# A minibinder for a Geomonas zinc/iron-chelating domain-containing protein

The starting design is a 65-residue minibinder that rests its first helix against a zinc/iron-chelating domain-containing protein from Geomonas. All complexes here are computed models, and the binding outcomes are predictions drawn from them, not measurements.

Target sequence: MTTDDQAQETFPIPTVPDEFFDEFTVLLKQLETVNERATLKLRKIYSFLDKFSDFVSTFTVCGKGCSHCCKIGVGITDLEAKMIEETTGRVRKQPKTGAAHADPTPCPFLDASGACTIYSCRPFNCRTLYTLDDPEFCRTGEPHFIYGSSDGQYSVYFYAKLNEVLVRLNGRKPVYDIRDLFG

Starting binder: NIDFEIEPNVYPDLVQYHLRKLGYDPANGIITLYPEGEFLMIDFKDKDGRTFRGKIDREDNVYPL

The binder's helix covers target Phe21 and Tyr157 and makes polar contacts with target Asp18 and Asp22. From the fourth strand, binder Asp60 pairs with target Lys161. Each variant makes one swap in the reference, the best binder so far, and is compared with it.

## The helix and its surroundings

The first variant has histidine in place of Glu7, a loop residue with no steady target contact. Predicted binding is about the same. The pose shifts, but histidine finds no partner either, and the swap is not kept.

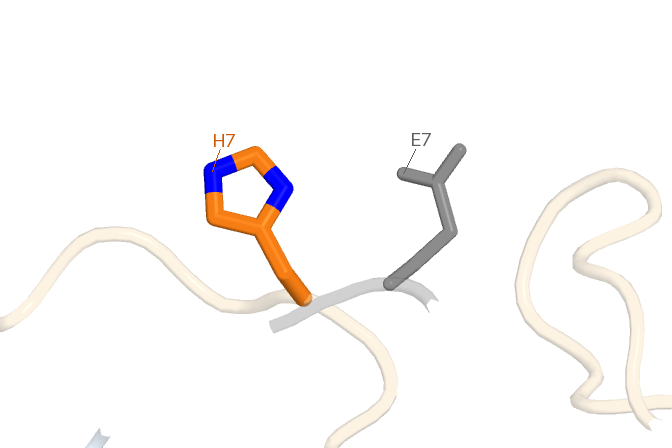
Histidine in place of Glu7, with the old binder overlaid on the new pose, the old side chain gray and the new orange, and no target residue (otherwise blue) near enough to draw. Only one of the repeated predictions is pictured each time, with dashes for its possible hydrogen bonds; the description keeps to bonds found in a majority of the models.

Methionine in place of the same unengaged Glu7 leaves predicted binding level too. It also makes no lasting contact, suggesting that this side chain matters little to the interface.

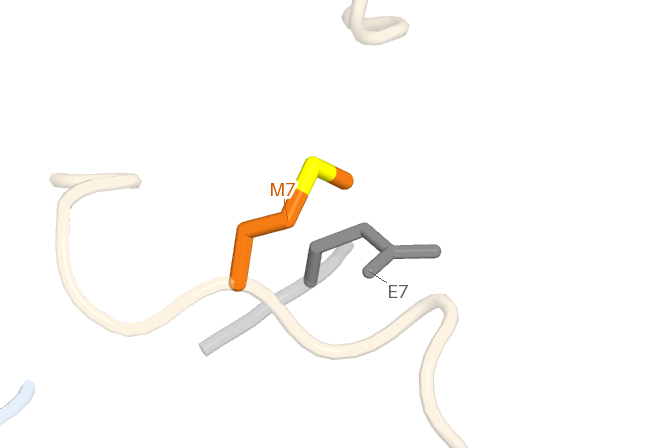
Methionine in place of Glu7, with no target residue near enough to draw.

On the second strand, glutamate in place of Asp43 lengthens an acid that lies off the interface. The predicted effect is neutral. Although the pose moves, the extra reach brings no steady contact.

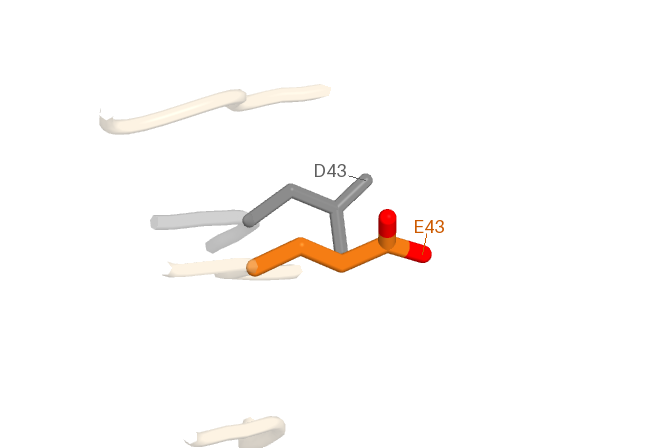
Glutamate in place of Asp43, with no target residue in range.

Threonine in place of Asp13 alters a helix residue that packs against target Phe21 and Tyr157 and hydrogen-bonds to the latter's backbone. The variant is a far poorer predicted binder. It cannot be placed reliably on the target; losing the carboxylate and adding a β-branched side chain, which helices disfavor, may both contribute.

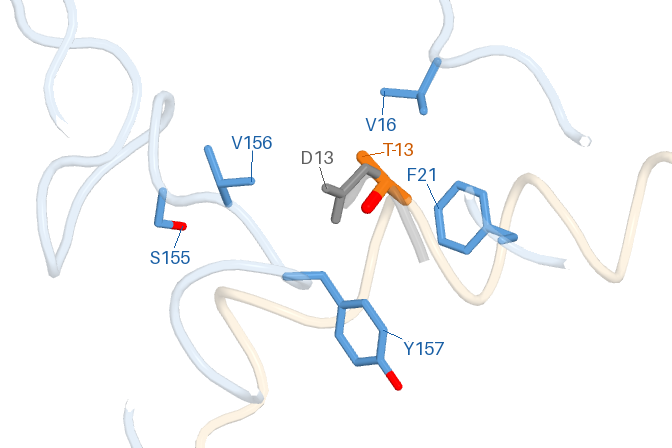
Threonine in place of Asp13, near target Val16, Phe21 and Tyr157.

Lysine in place of Ile6 puts a charge on a loop residue that only grazes target Met1. The predicted effect is strongly positive, and this variant becomes the reference. Lysine itself has no steady partner, but the pose shifts: binder Ile2 now packs against target Ala160 and Lys161, and the backbone of binder Asn1 hydrogen-bonds to target Glu164. Binder Tyr11 leaves target Ala160, and binder Asp13 loses its hydrogen bond. The benefit seems indirect, perhaps because a water-loving residue here lets the binder's N-terminus settle differently.

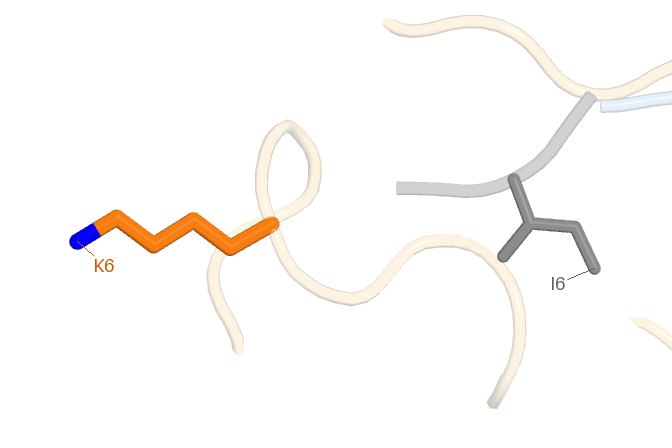
Lysine in place of Ile6, with the old binder overlaid on the new pose and no target residue in range.

In this reference, binder Asn9 touches target Met1 and Gly152 and hydrogen-bonds to the glycine's backbone. Glutamine in place of Asn9 gives a poorer predicted binder. It merely brushes target Ser150 and Asp151, and the shifted pose gives up the new contacts of binder Asn1 and Ile2, though the helix gains others. The longer amide probably fits this backbone site less well.

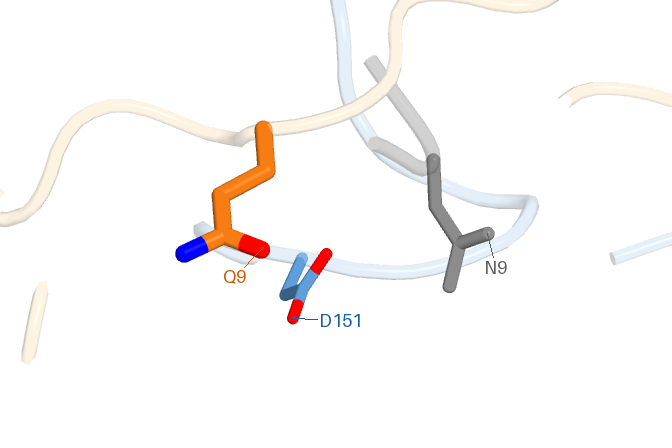
Glutamine in place of Asn9, near target Asp151, with the old binder overlaid on the new pose.

Aspartate in place of Gly37, in a loop that does not engage the target, makes little predicted difference. The aspartate stays unengaged, and binder Pro8 loses its contact with target Met1 at no evident cost.

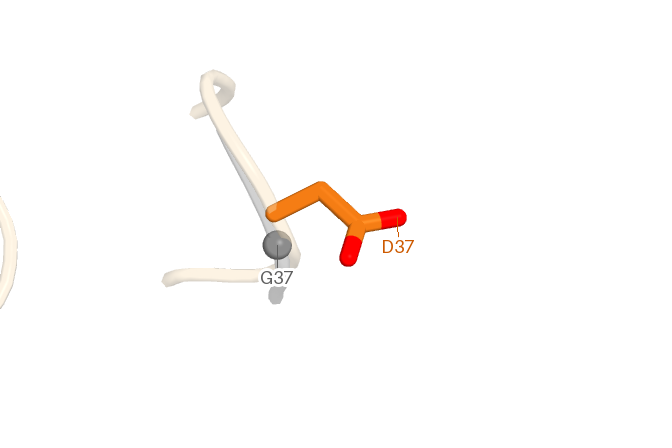
Aspartate in place of Gly37, with no target residue close by.

## The first strand and the helix face

Valine in place of Ile31 shortens a first-strand residue that lies against target Thr3 and hydrogen-bonds to it through the main chain. The predicted effect is negative. Valine holds no steady contact, the pose moves, and binder Asn1 and Asn9 lose hydrogen bonds. Isoleucine's extra carbon may help keep the two backbones paired.

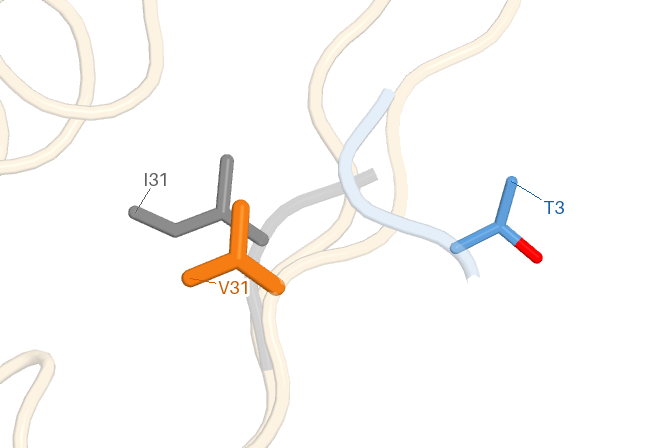
Valine in place of Ile31, beside target Thr3.

Valine in place of Asp13 puts a nonpolar group where the acid meets target Phe21. Predicted binding is much poorer, and no dependable pose emerges. As with threonine, an uncharged, β-branched residue seems unsuitable, even beside an aromatic ring.

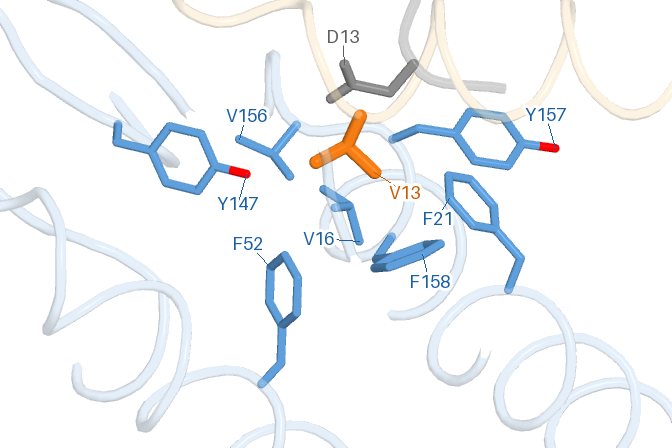
Valine in place of Asp13, among target residues including Phe21, Tyr157 and Phe158.

Isoleucine in place of Val10 enlarges a helix residue touching target Ser155 and Ala160. The predicted effect is neutral, so valine stays. Packing extends to target Val156 and Tyr157, and binder Tyr11 hydrogen-bonds to target Lys161, but binder Asn1 and Asn9 lose their hydrogen bonds. Gains and losses plausibly cancel.

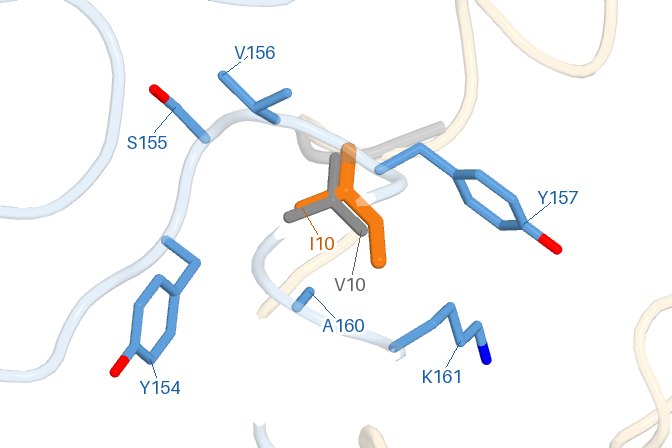
Isoleucine in place of Val10, facing target Ser155, Val156, Tyr157 and Ala160.

Binder Arg20 forms a salt bridge with target Asp18 and a hydrogen bond to the backbone of target Val16. With glutamate in place of Arg20, the predicted effect is strongly negative. No trustworthy pose remains, probably because glutamate cannot donate that hydrogen bond and would repel the target's aspartate.

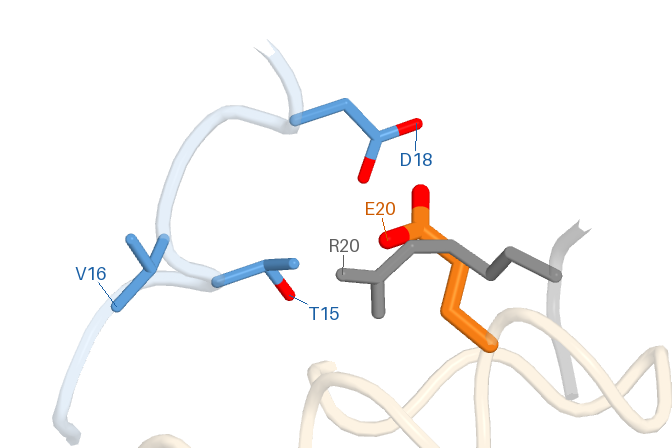
Glutamate in place of Arg20, near target Thr15, Val16 and Asp18.

Tryptophan in place of Ile30 adds bulk where the first strand skims target Thr2 and Thr3. This is a poorer predicted binder. The ring finds no stable contact, the pose shifts, and binder Asn9 leaves target Gly152. It may be too large to lie alongside the target's N-terminal loop.

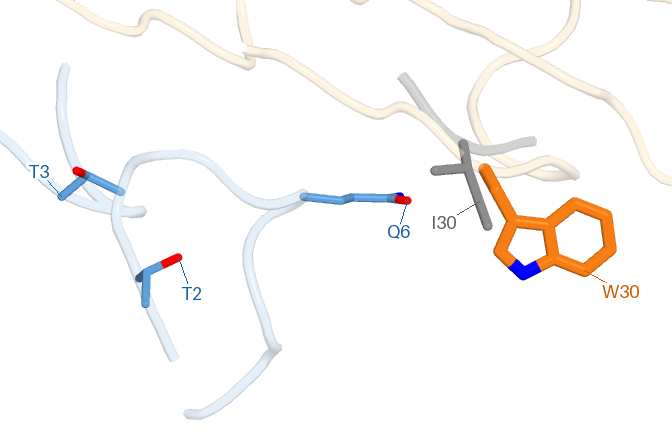
Tryptophan in place of Ile30, near target Thr2, Thr3 and Gln6.

Leucine in place of Pro12 changes a helix residue resting on target Met1. The result is a better predicted binder and the new reference, carrying both Lys6 and Leu12. Leucine reaches target Thr3 as well as Met1, while binder Asp13 regains its bond to the target backbone and binder Arg20 adds packing against target Thr15. Wider nonpolar contact is a likely reason, and removing proline may also let the helix adjust.

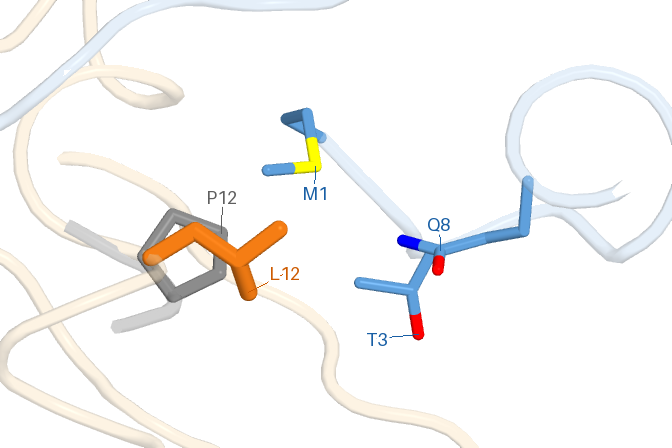
Leucine in place of Pro12, with target Met1, Thr3 and Gln8.

## Around target Tyr157 and the N-terminal loop

Phenylalanine in place of Leu14, which packs against target Tyr157, leaves predicted binding essentially unchanged. The ring keeps the same partner while a few contacts elsewhere come and go, so an aromatic side chain appears to offer nothing over leucine.

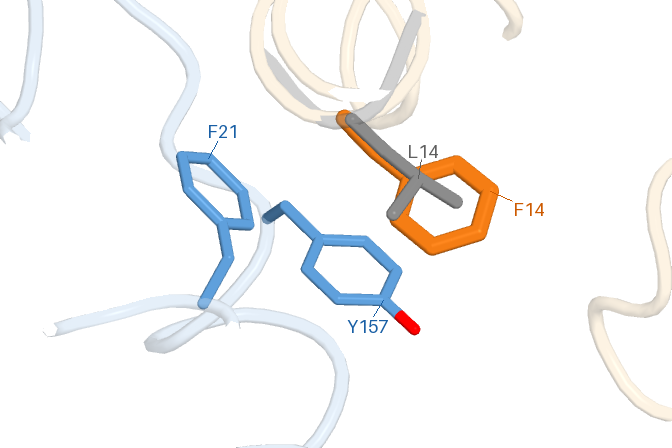
Phenylalanine in place of Leu14, near target Phe21 and Tyr157.

Glutamate in place of Asp60 extends the acid that pairs with target Lys161 and both touches and hydrogen-bonds to target Tyr157. The predicted effect is negative. Those interactions survive, but the carboxylate now lies near target Glu164, and binder Leu12 and Leu33 lose their packing against target Met1. Repulsion between the acids is a plausible cause.

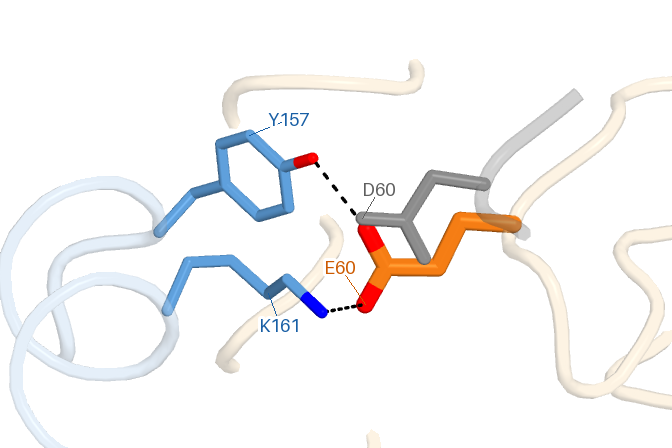
Glutamate in place of Asp60, with target Tyr157 and Lys161.

Isoleucine in place of Val10 returns on the current reference, where valine touches target Tyr157 and Ala160. Predicted binding again holds steady. Isoleucine meets the same two residues, apparently adding little, and binder Asp13 loses its hydrogen bond.

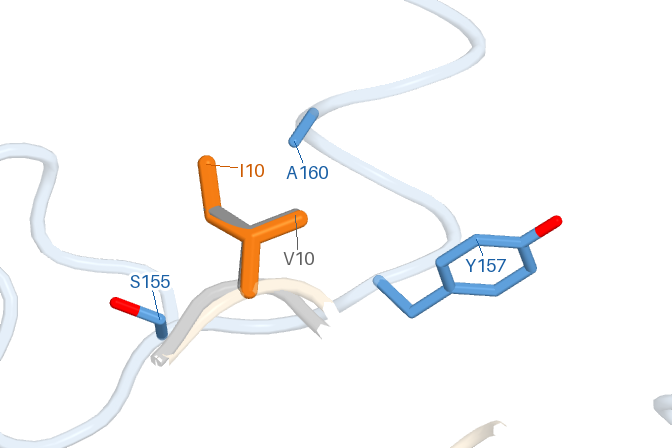
Isoleucine in place of Val10, near target Ser155, Tyr157 and Ala160.

Leucine in place of Ile30 reshapes the side chain that lightly contacts target Thr2 and Thr3. The variant is a comparable predicted binder and is not kept. Leucine packs against both threonines and target Asp4, a gain perhaps offset by reduced packing against target Met1 and a lost hydrogen bond from binder Thr32 to target Thr2.

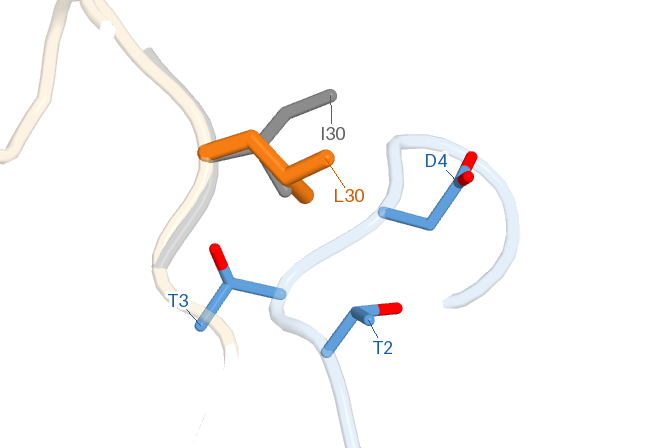
Leucine in place of Ile30, along target Thr2, Thr3 and Asp4.

Glutamate in place of Asp13 lengthens the acid that touches target Phe21 and bonds to the backbone of target Tyr157. It makes a poorer predicted binder. Glutamate keeps the packing but not the bond, and binder Asn9 and Leu12 lose contacts with the target's N-terminal loop. Other variants lose that bond without penalty, so aspartate's overall size and charge probably matter more than the bond alone.

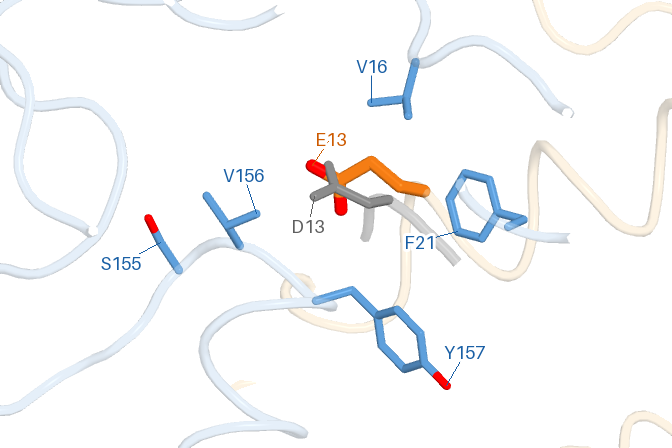
Glutamate in place of Asp13, near target Val16, Phe21 and Tyr157.

## The whole interface

The best design has lysine in place of Ile6 and leucine in place of Pro12. It is a far better predicted binder than the start, with a confidently modeled interface.

Final binder: NIDFEKEPNVYLDLVQYHLRKLGYDPANGIITLYPEGEFLMIDFKDKDGRTFRGKIDREDNVYPL

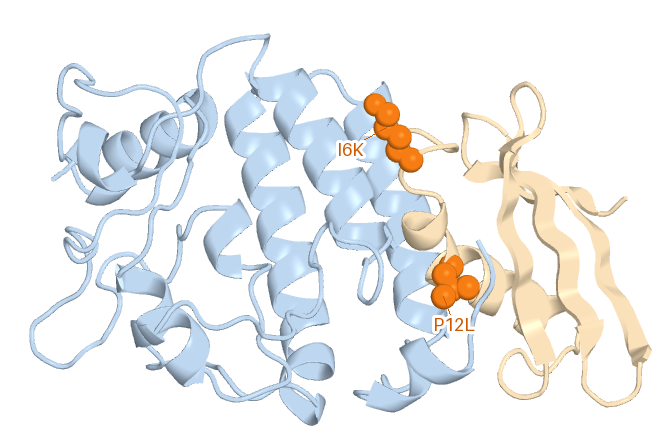
The final complex, with the target pale blue, the binder pale orange and the swapped side chains, Lys6 and Leu12, as orange spheres.

The predictions favor a binder helix that surrounds target Tyr157 with hydrophobic side chains at positions 10, 11 and 14, with some freedom of size at 10 and 14. Binder Tyr17 adds packing against target Phe21 and a hydrogen bond to target Asp22. The binder's polar positions are more exacting, preferring a short amide at 9, short acids at 13 and 60, and arginine at 20.

The models also favor holding the target's N-terminal loop with binder Leu12 and the first strand, where Ile31 and Leu33 pair with its backbone. Lysine at binder position 6 seems to help indirectly, with binder Ile2 resting on the target helix around Ala160.

On the binder, the predictions argue most strongly against threonine or valine at 13 and charge reversal at 20. They also disfavor lengthening 9, 13 or 60, trimming 31, and placing a bulky ring at 30.